# Reading a minibinder's interface with the protease Prp

The surface this binder covers is mostly helical, with small and hydrophobic side chains interspersed with polar and charged ones. It belongs to the ribosomal processing cysteine protease Prp from Lactobacillaceae.

Target sequence, which may be one domain of the protein: MIQATISRNATGQVTAFKLTGHADSGAYGQDIVCAAVSVLAISTINGIEQVARLQPVVQSDETNGGLLIADFTKLDLANTQLQTLLESFTLGLNDVATNYGDYIRVREQTR

Starting minibinder, 77 residues: SRYARYFRARRAAANAVKILGRHVRGEPVSIEEVERAIREVEEIIEEVERDGDEALAKRFKELLSALRRALEALRAS

Predicted starting complex, target first:
Amino acid sequence: MIQATISRNATGQVTAFKLTGHADSGAYGQDIVCAAVSVLAISTINGIEQVARLQPVVQSDETNGGLLIADFTKLDLANTQLQTLLESFTLGLNDVATNYGDYIRVREQTR
Amino acid sequence: SRYARYFRARRAAANAVKILGRHVRGEPVSIEEVERAIREVEEIIEEVERDGDEALAKRFKELLSALRRALEALRAS
Repeated sequence: MIQATISRNATGQVTAFKLTGHADSGAYGQDIVCAAVSVLAISTINGIEQVARLQPVVQSDETNGGLLIADFTKLDLANTQLQTLLESFTLGLNDVATNYGDYIRVREQTR
Repeated sequence: SRYARYFRARRAAANAVKILGRHVRGEPVSIEEVERAIREVEEIIEEVERDGDEALAKRFKELLSALRRALEALRAS
């Protein structure tokens, strides 16, 4: 199962996201969800880097089912392009979870 | 623009996921809508490869493979 966590601060700005289990190959439905989540995450990071011109801290490891952490806390969190891209990412993850609820859990947390 | 391509790529991925989700659940999916999704994803892959973004191209190729498997299953039924 893919675990996705969206971290927000007290004012509701997205500060980080974390994915685990998105590289885990498995049943047909699992591989579809893994590909979809990976496209969303990579394209969002690329959009932040190339459109918003910001450099998030990114950690990735494809072993043990996969790990991806993107951290925005060192960036200007009030940047409108950054938050728009991150909210678009969050909406995309929720859409995947609606279609594949047995393969992915999306949770939000405040830090 | 890169911004416009980001939204087209995102929309192509979202559409592919919706079609594949319906297929996996056994809900009706037409051959035509799968073929259209394949063409859209193929166009995105060409653009992404032209820009040298190999990581994103790889992930879209995985979606393309899933769409092609769904198409084969629909044609066989």

Nothing here has been made or assayed; every structure and every effect on binding is computed.

The binder meets Prp mainly through its first and third helices. Each round makes one substitution in the template, meaning the best design so far, and compares the variant with it. Substituted residues always belong to the binder.

## Round 1: Arg2→Lys

Applied to the template, Arg2→Lys is predicted to be about neutral for binding. At the start of helix 1, arginine hydrogen-bonds to the backbone of target Gln50 but lies near the like charge of target Arg53. Lysine only grazes target Gln50 and Val51. Either the lost bond and the eased repulsion cancel, or neither matters much. Arg2 stays.

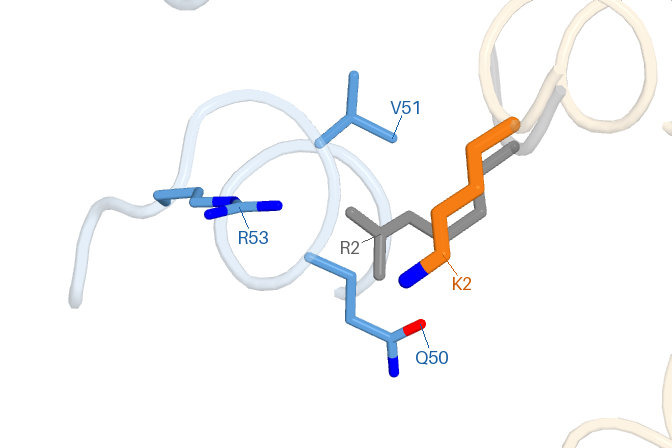
Arg2→Lys, with the old side chain in gray, the new one in orange, and target Gln50, Val51 and Arg53 in blue. Here and below, any dashes link polar atoms that lie close in one sampled model; the text counts only contacts that most of the models share.

## Round 2: Tyr6→His

If the binder takes on Tyr6→His, its engagement with Prp is expected to be preserved. This helix 1 tyrosine rests against target Ser43 and Leu85, whereas histidine lies over Gly47. Nearby, binder Arg10 gains a hydrogen bond to target Thr44, and binder Ala13 meets target Val39. One set of contacts seems to replace another of similar value, and the template keeps tyrosine.

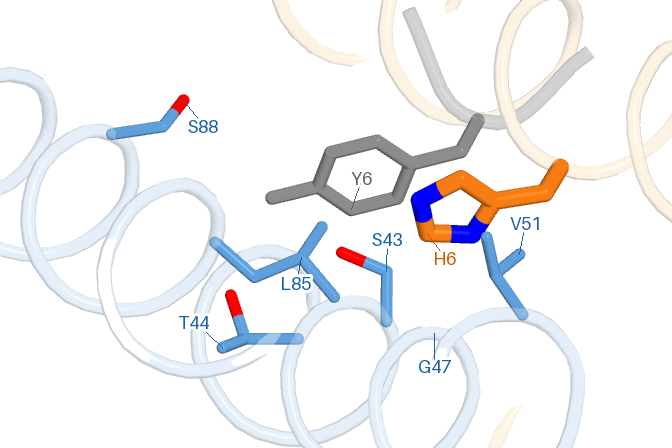
Tyr6→His among target residues including Ser43, Gly47 and Leu85.

## Round 3: Ala9→Tyr

The modelled interface with Ala9→Tyr is far better than the template's. Alanine at this helix 1 position has no lasting contact with Prp, and tyrosine merely brushes target Val39, so direct contact does not explain the gain.

Elsewhere, binder Tyr3 gains target Gln81 and Leu85, and binder Arg2 gains target Val51. Binder Val17 leaves target Ala36, and binder Arg59 leaves target Val39. The bulky ring may alter how the helix is seated. Tyr9 is carried forward.

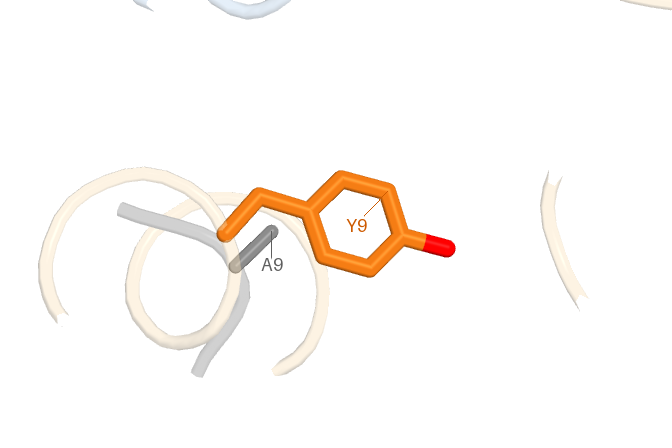
Ala9→Tyr, with no target residue near enough to be drawn.

## Round 4: Tyr6→Ile

Modelling suggests that the binder loses affinity with Tyr6→Ile. In the current template, Tyr6 spreads across target Ser43, Asn46, Gly47 and Val51 and hydrogen-bonds to Gln50. Isoleucine touches target Gly47, Val51 and Leu85 but gives up the rest. Glycine leaves a shallow patch on a helix surface, and a flat ring probably covers it better than a branched chain, which would also fit the tolerance of histidine. Tyr6 stays.

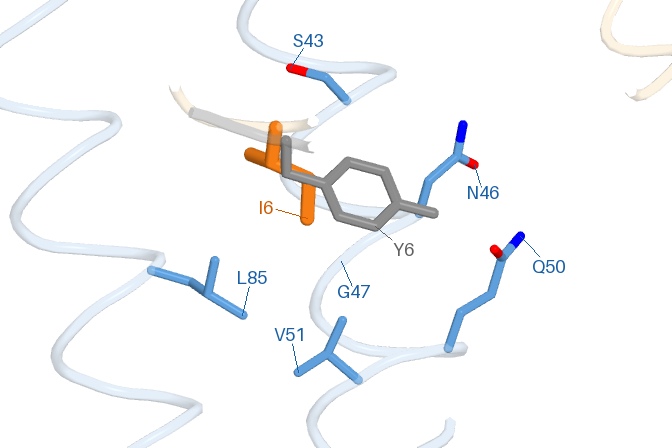
Tyr6→Ile beside target Ser43, Asn46, Gly47, Gln50, Val51 and Leu85.

## Round 5: Phe60→Leu

For this binder, Phe60→Leu is computed to make little difference to binding. Both side chains reach from helix 3 to target Val39. An aliphatic group appears to serve this hydrophobic contact as well as an aromatic one. The template retains Phe60.

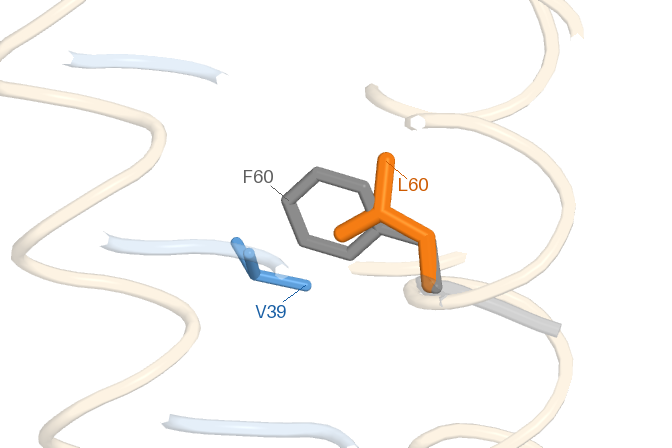
Phe60→Leu next to target Val39.

## Round 6: Arg59→Ala

Given Arg59→Ala, the variant is expected to fall short of the template in binding Prp. From helix 3, arginine leans on target Ser38 and forms a salt bridge with target Glu62. Alanine touches target Ser38 and Val39 but cannot pair with a charge, and binder Arg2 also loses target Val51. The missing salt bridge is a plausible cause of the decline. Arg59 stays.

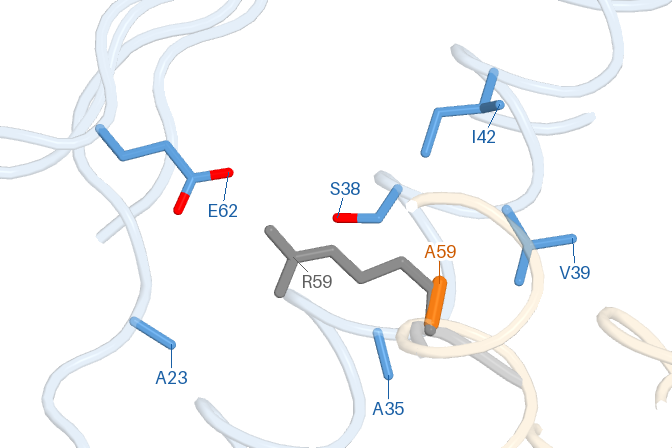
Arg59→Ala with nearby target residues including Ser38, Val39 and Glu62.

## Round 7: Leu63→Pro

Introduced into the template, Leu63→Pro strongly disfavors predicted binding. Leucine covers target Ala35 and Ala36, whose small side chains leave room for a large partner. The proline variant cannot be placed reliably on Prp. Proline lacks the backbone hydrogen needed for a helical hydrogen bond, so it probably distorts helix 3 as well as removing that cover. Leu63 is retained.

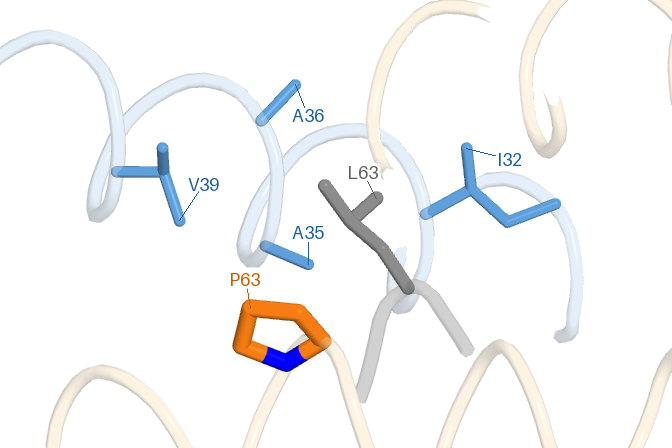
Leu63→Pro with target Ile32, Ala35, Ala36 and Val39.

## Round 8: Leu56→Val

With Leu56→Val, the binder's engagement with the target is predicted to be severely impaired. This helix 3 leucine spans target Val39 and Ile42, while valine reaches only Ile42. Binder Arg59 picks up target Val39, but binder Val17 loses target Val96. Valine is shorter and less favorable in a helix, and either property could make this conservative-looking substitution costly. Leu56 stays.

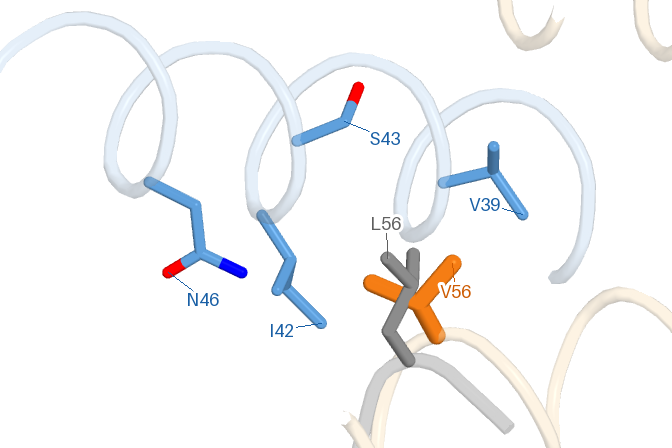
Leu56→Val facing target Val39, Ile42, Ser43 and Asn46.

## Round 9: Arg10→Ile

The computed interface for Arg10→Ile is worse than the template's. Arginine extends from helix 1 along target Leu40 and Ser88, hydrogen-bonding to the serine's side chain and backbone. Isoleucine touches both residues without those bonds, while binder Phe7 gains target Thr84 and Leu85.

It is tempting to blame the hydrogen bonds, but shape changes too. A chain that branches next to the backbone may fit here less well than a long, flexible one. The template is unchanged.

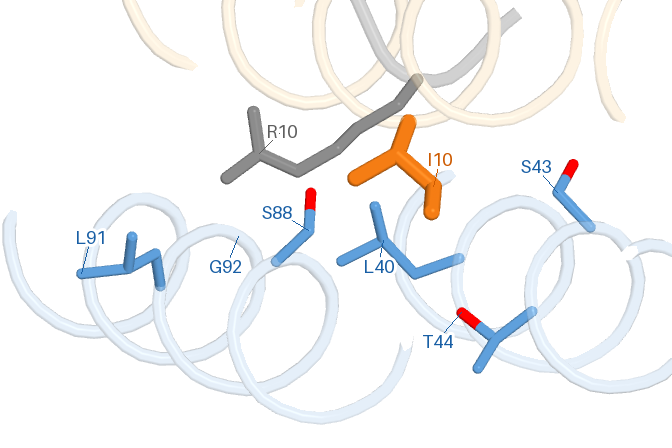
Arg10→Ile among target residues including Leu40, Thr44 and Ser88.

## Round 10: Phe7→Leu

Modelling suggests a large loss of affinity upon Phe7→Leu. This helix 1 phenylalanine only skims target Ser88, and leucine makes no consistent contact, a difference too small to explain the result. However, binder Tyr3 loses target Gln81 and Leu85, and binder Arg2 loses target Val51. The ring may help position the beginning of the helix against Prp. Phe7 stays.

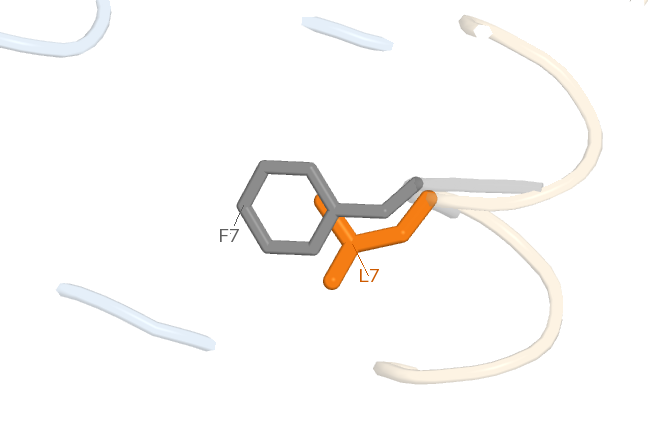
Phe7→Leu, with the old binder laid onto the new pose and no target residue close enough to be drawn.

## Round 11: Tyr3→Ala

In this binder, Tyr3→Ala is predicted to hinder binding. From the first turn of helix 1, tyrosine bridges target Val51, Gln81 and Leu85. Alanine keeps only Val51, and binder Arg2 and Arg10 lose some packing too. A methyl group seems too small to cover this patch, and the template keeps Tyr3.

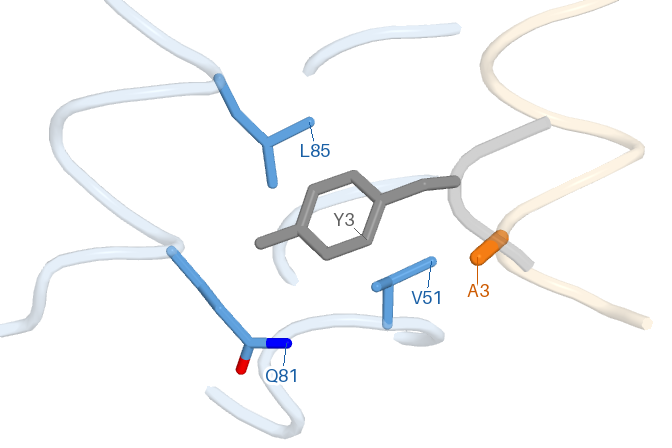
Tyr3→Ala opposite target Val51, Gln81 and Leu85.

## Round 12: Phe60→Met

Given Phe60→Met, the variant is expected to bind about as well as the template. Methionine maintains the contact with target Val39, although binder Arg10 loses its hydrogen bond to the backbone of target Ser88. With phenylalanine, leucine and methionine faring alike, position 60 appears to accept sizeable hydrophobic groups of several shapes. Phe60 remains.

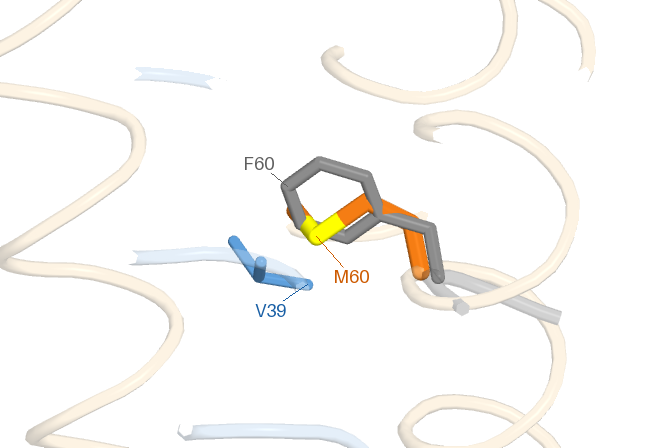
Phe60→Met next to target Val39.

## Round 13: Arg10→Met

Applied to the template, Arg10→Met strongly favors predicted binding. Methionine keeps the packing against target Leu40 and Ser88 and gives up the hydrogen bonds. Binder Tyr3 and Phe7 both gain target Thr84, and Phe7 also gains target Leu85. Binder Arg2 leaves target Val51, and binder Arg59 loses its salt bridge with target Glu62.

Compare isoleucine, which makes similar contacts yet fares worse than arginine. Contacts alone do not explain the difference, and neither does hydrophobicity. Methionine probably preserves arginine's flexible, unbranched stem while avoiding the cost of burying a charge. Met10 joins Tyr9 in the template.

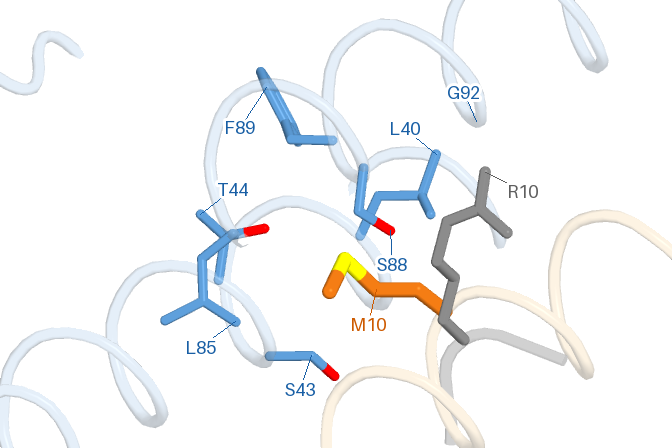
Arg10→Met among target residues including Leu40, Ser88 and Phe89.

## Round 14: Tyr6→Ile

If the Met10 template takes on Tyr6→Ile, its engagement with Prp is expected to be impaired. Isoleucine holds target Ser43 and Gly47 and adds Leu85, but loses Asn46, Val51 and the hydrogen bond to Gln50. A new contact between binder Met10 and target Ser43 does not make up the difference. The same outcome in two backgrounds strengthens the case for a ring, and Tyr6 stays.

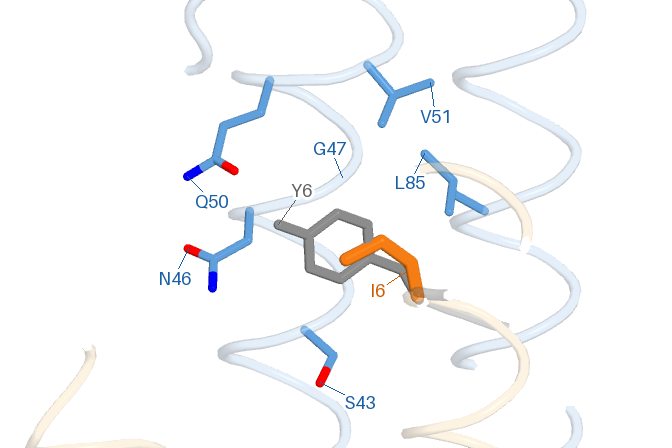
Tyr6→Ile with target Ser43, Asn46, Gly47, Gln50, Val51 and Leu85.

## Round 15: Gly21→Ile

The predicted interface with Gly21→Ile is far worse than the template's. Glycine, late in helix 1, lightly touches target Asn99 and Tyr100. Isoleucine presses against Tyr100, while farther away binder Phe7 loses target Thr84 and binder Met10 loses target Ser88. The added bulk may act as a wedge, making a local contact at the expense of the whole helix's fit. Gly21 is retained.

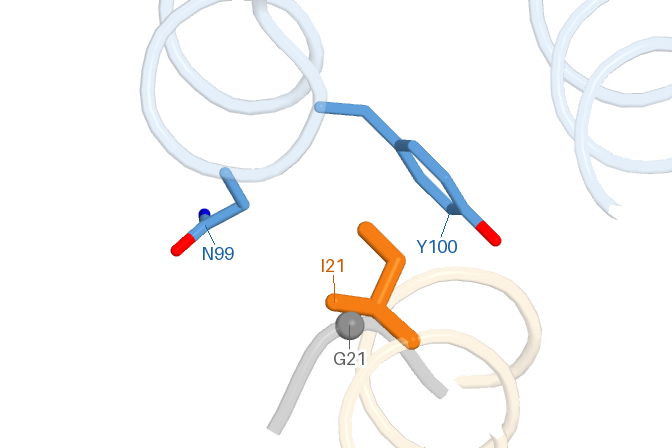
Gly21→Ile beside target Asn99 and Tyr100.

## Round 16: Arg59→Ala

Modelling suggests that the current template retains its affinity upon Arg59→Ala. Arginine's contact with target Ser38 gives way to alanine's with target Ala35. Some contacts lapse elsewhere, including the hydrogen bond from binder Tyr6 to target Gln50.

Unlike the template in round 6, this one already lacks the salt bridge to target Glu62, so there may be less to lose. A substitution's effect can depend on its background. Arg59 stays.

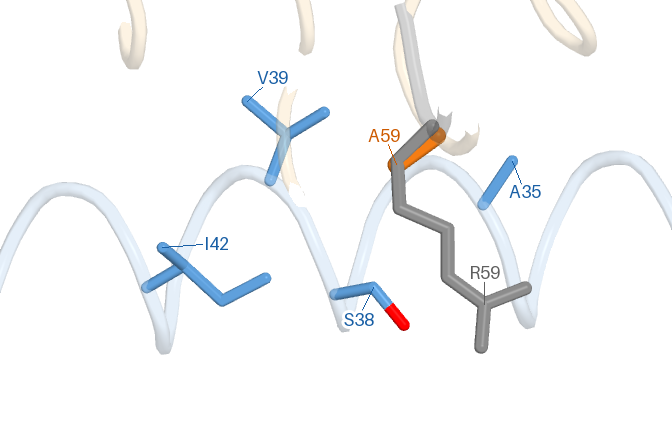
Arg59→Ala facing target Ala35, Ser38, Val39 and Ile42.

## Round 17: Arg69→Asn

For this binder, Arg69→Asn is predicted to leave binding about the same. Arginine, toward the end of helix 3, forms a salt bridge with target Asp31, whereas asparagine finds no stable partner on Prp. Water competes well for charges at the rim of an interface, which may be why this pair counts for little. The template keeps Arg69.

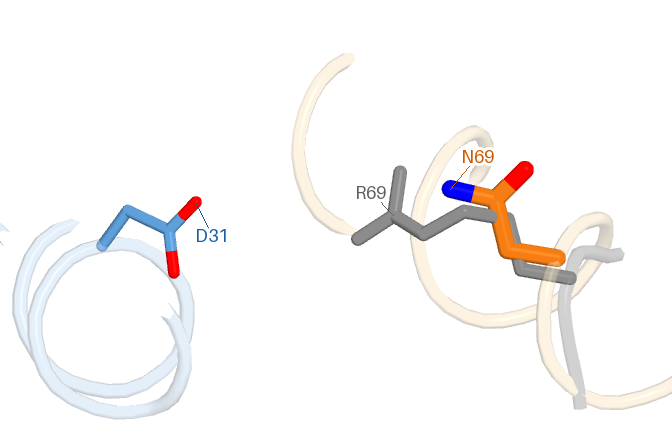
Arg69→Asn near target Asp31.

## Round 18: Ala13→Glu

Given Ala13→Glu, the variant is expected to fall far short of the template in binding. Alanine sits against target Val39 from the middle of helix 1. With glutamate, no dependable arrangement of the complex emerges, so its contacts cannot be read. A larger, charged group probably finds neither room nor a compensating partner in this nonpolar spot. Ala13 stays.

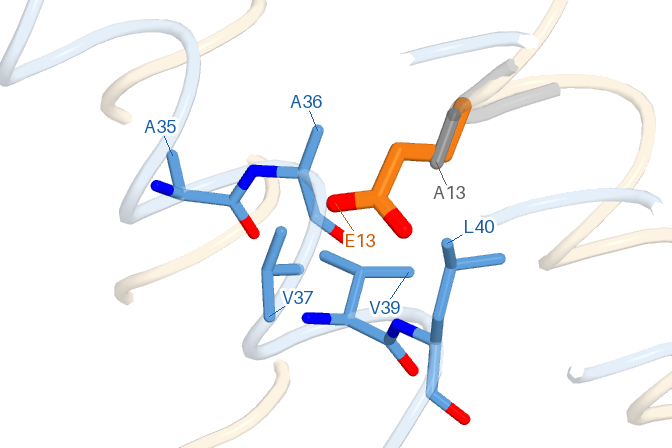
Ala13→Glu, with the variant laid onto the earlier design's pose beside target Ala35, Ala36, Val37, Val39 and Leu40.

## Round 19: Ala14→Val

Applied to the template, Ala14→Val is computed to favor binding. This helix 1 alanine hardly reaches target Asp95, while valine settles against both Gly92 and Asp95. The target's glycine likely leaves a hollow that the extra methyl groups fill. Binder Arg69 loses its salt bridge with target Asp31, which round 17 suggests is dispensable. Val14 is carried forward.

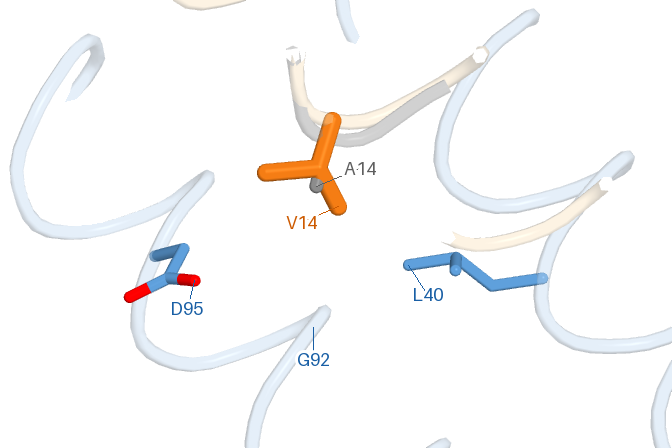
Ala14→Val with target Leu40, Gly92 and Asp95.

## The resulting design: Ala9→Tyr + Arg10→Met + Ala14→Val

The best design overall combines these three substitutions. Its predicted binding is far better than that of the start, and its interface is modelled with confidence.

Final sequence: SRYARYFRYMRAAVNAVKILGRHVRGEPVSIEEVERAIREVEEIIEEVERDGDEALAKRFKELLSALRRALEALRAS

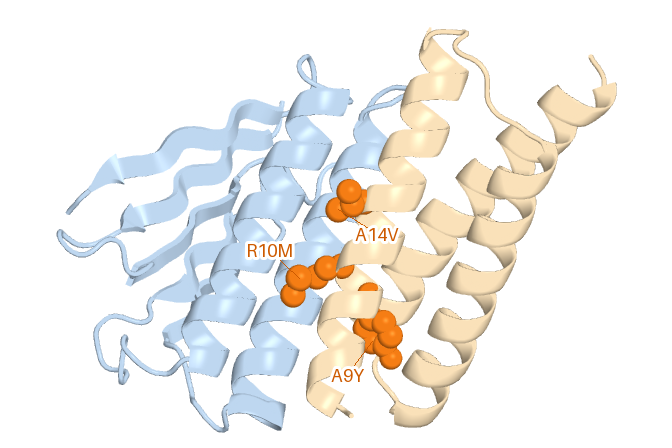
The whole final complex, with Prp in pale blue, the binder in pale orange and the side chains from Ala9→Tyr + Arg10→Met + Ala14→Val as orange spheres.

## What Prp wants from a binder

The predictions favor aromatic side chains early in helix 1. Binder Tyr3 and Phe7 cover the patch around target Leu85, and a ring at position 6 lies over target Gly47. Tyr9 is strongly favored over alanine, apparently for an indirect reason.

Farther along, they favor a close match of size and shape: flexible, nonpolar methionine at position 10 against target Leu40 and Ser88, alanine at 13 against target Val39, valine at 14 over target Gly92, and glycine at 21 beside target Tyr100.

On helix 3, they favor leucine at 56 across target Val39 and Ile42, and keeping leucine at 63 over target Ala35 and Ala36. Position 60 accepts several hydrophobic residues. The binder's arginines at 2 and 69 appear replaceable, while the value of Arg59 depends on the background.

The predictions argue against side chains branched next to the backbone at positions 6, 10 and 56, trimming the rings at 3 and 7, a large charged group at 13, bulk at 21 and proline at 63.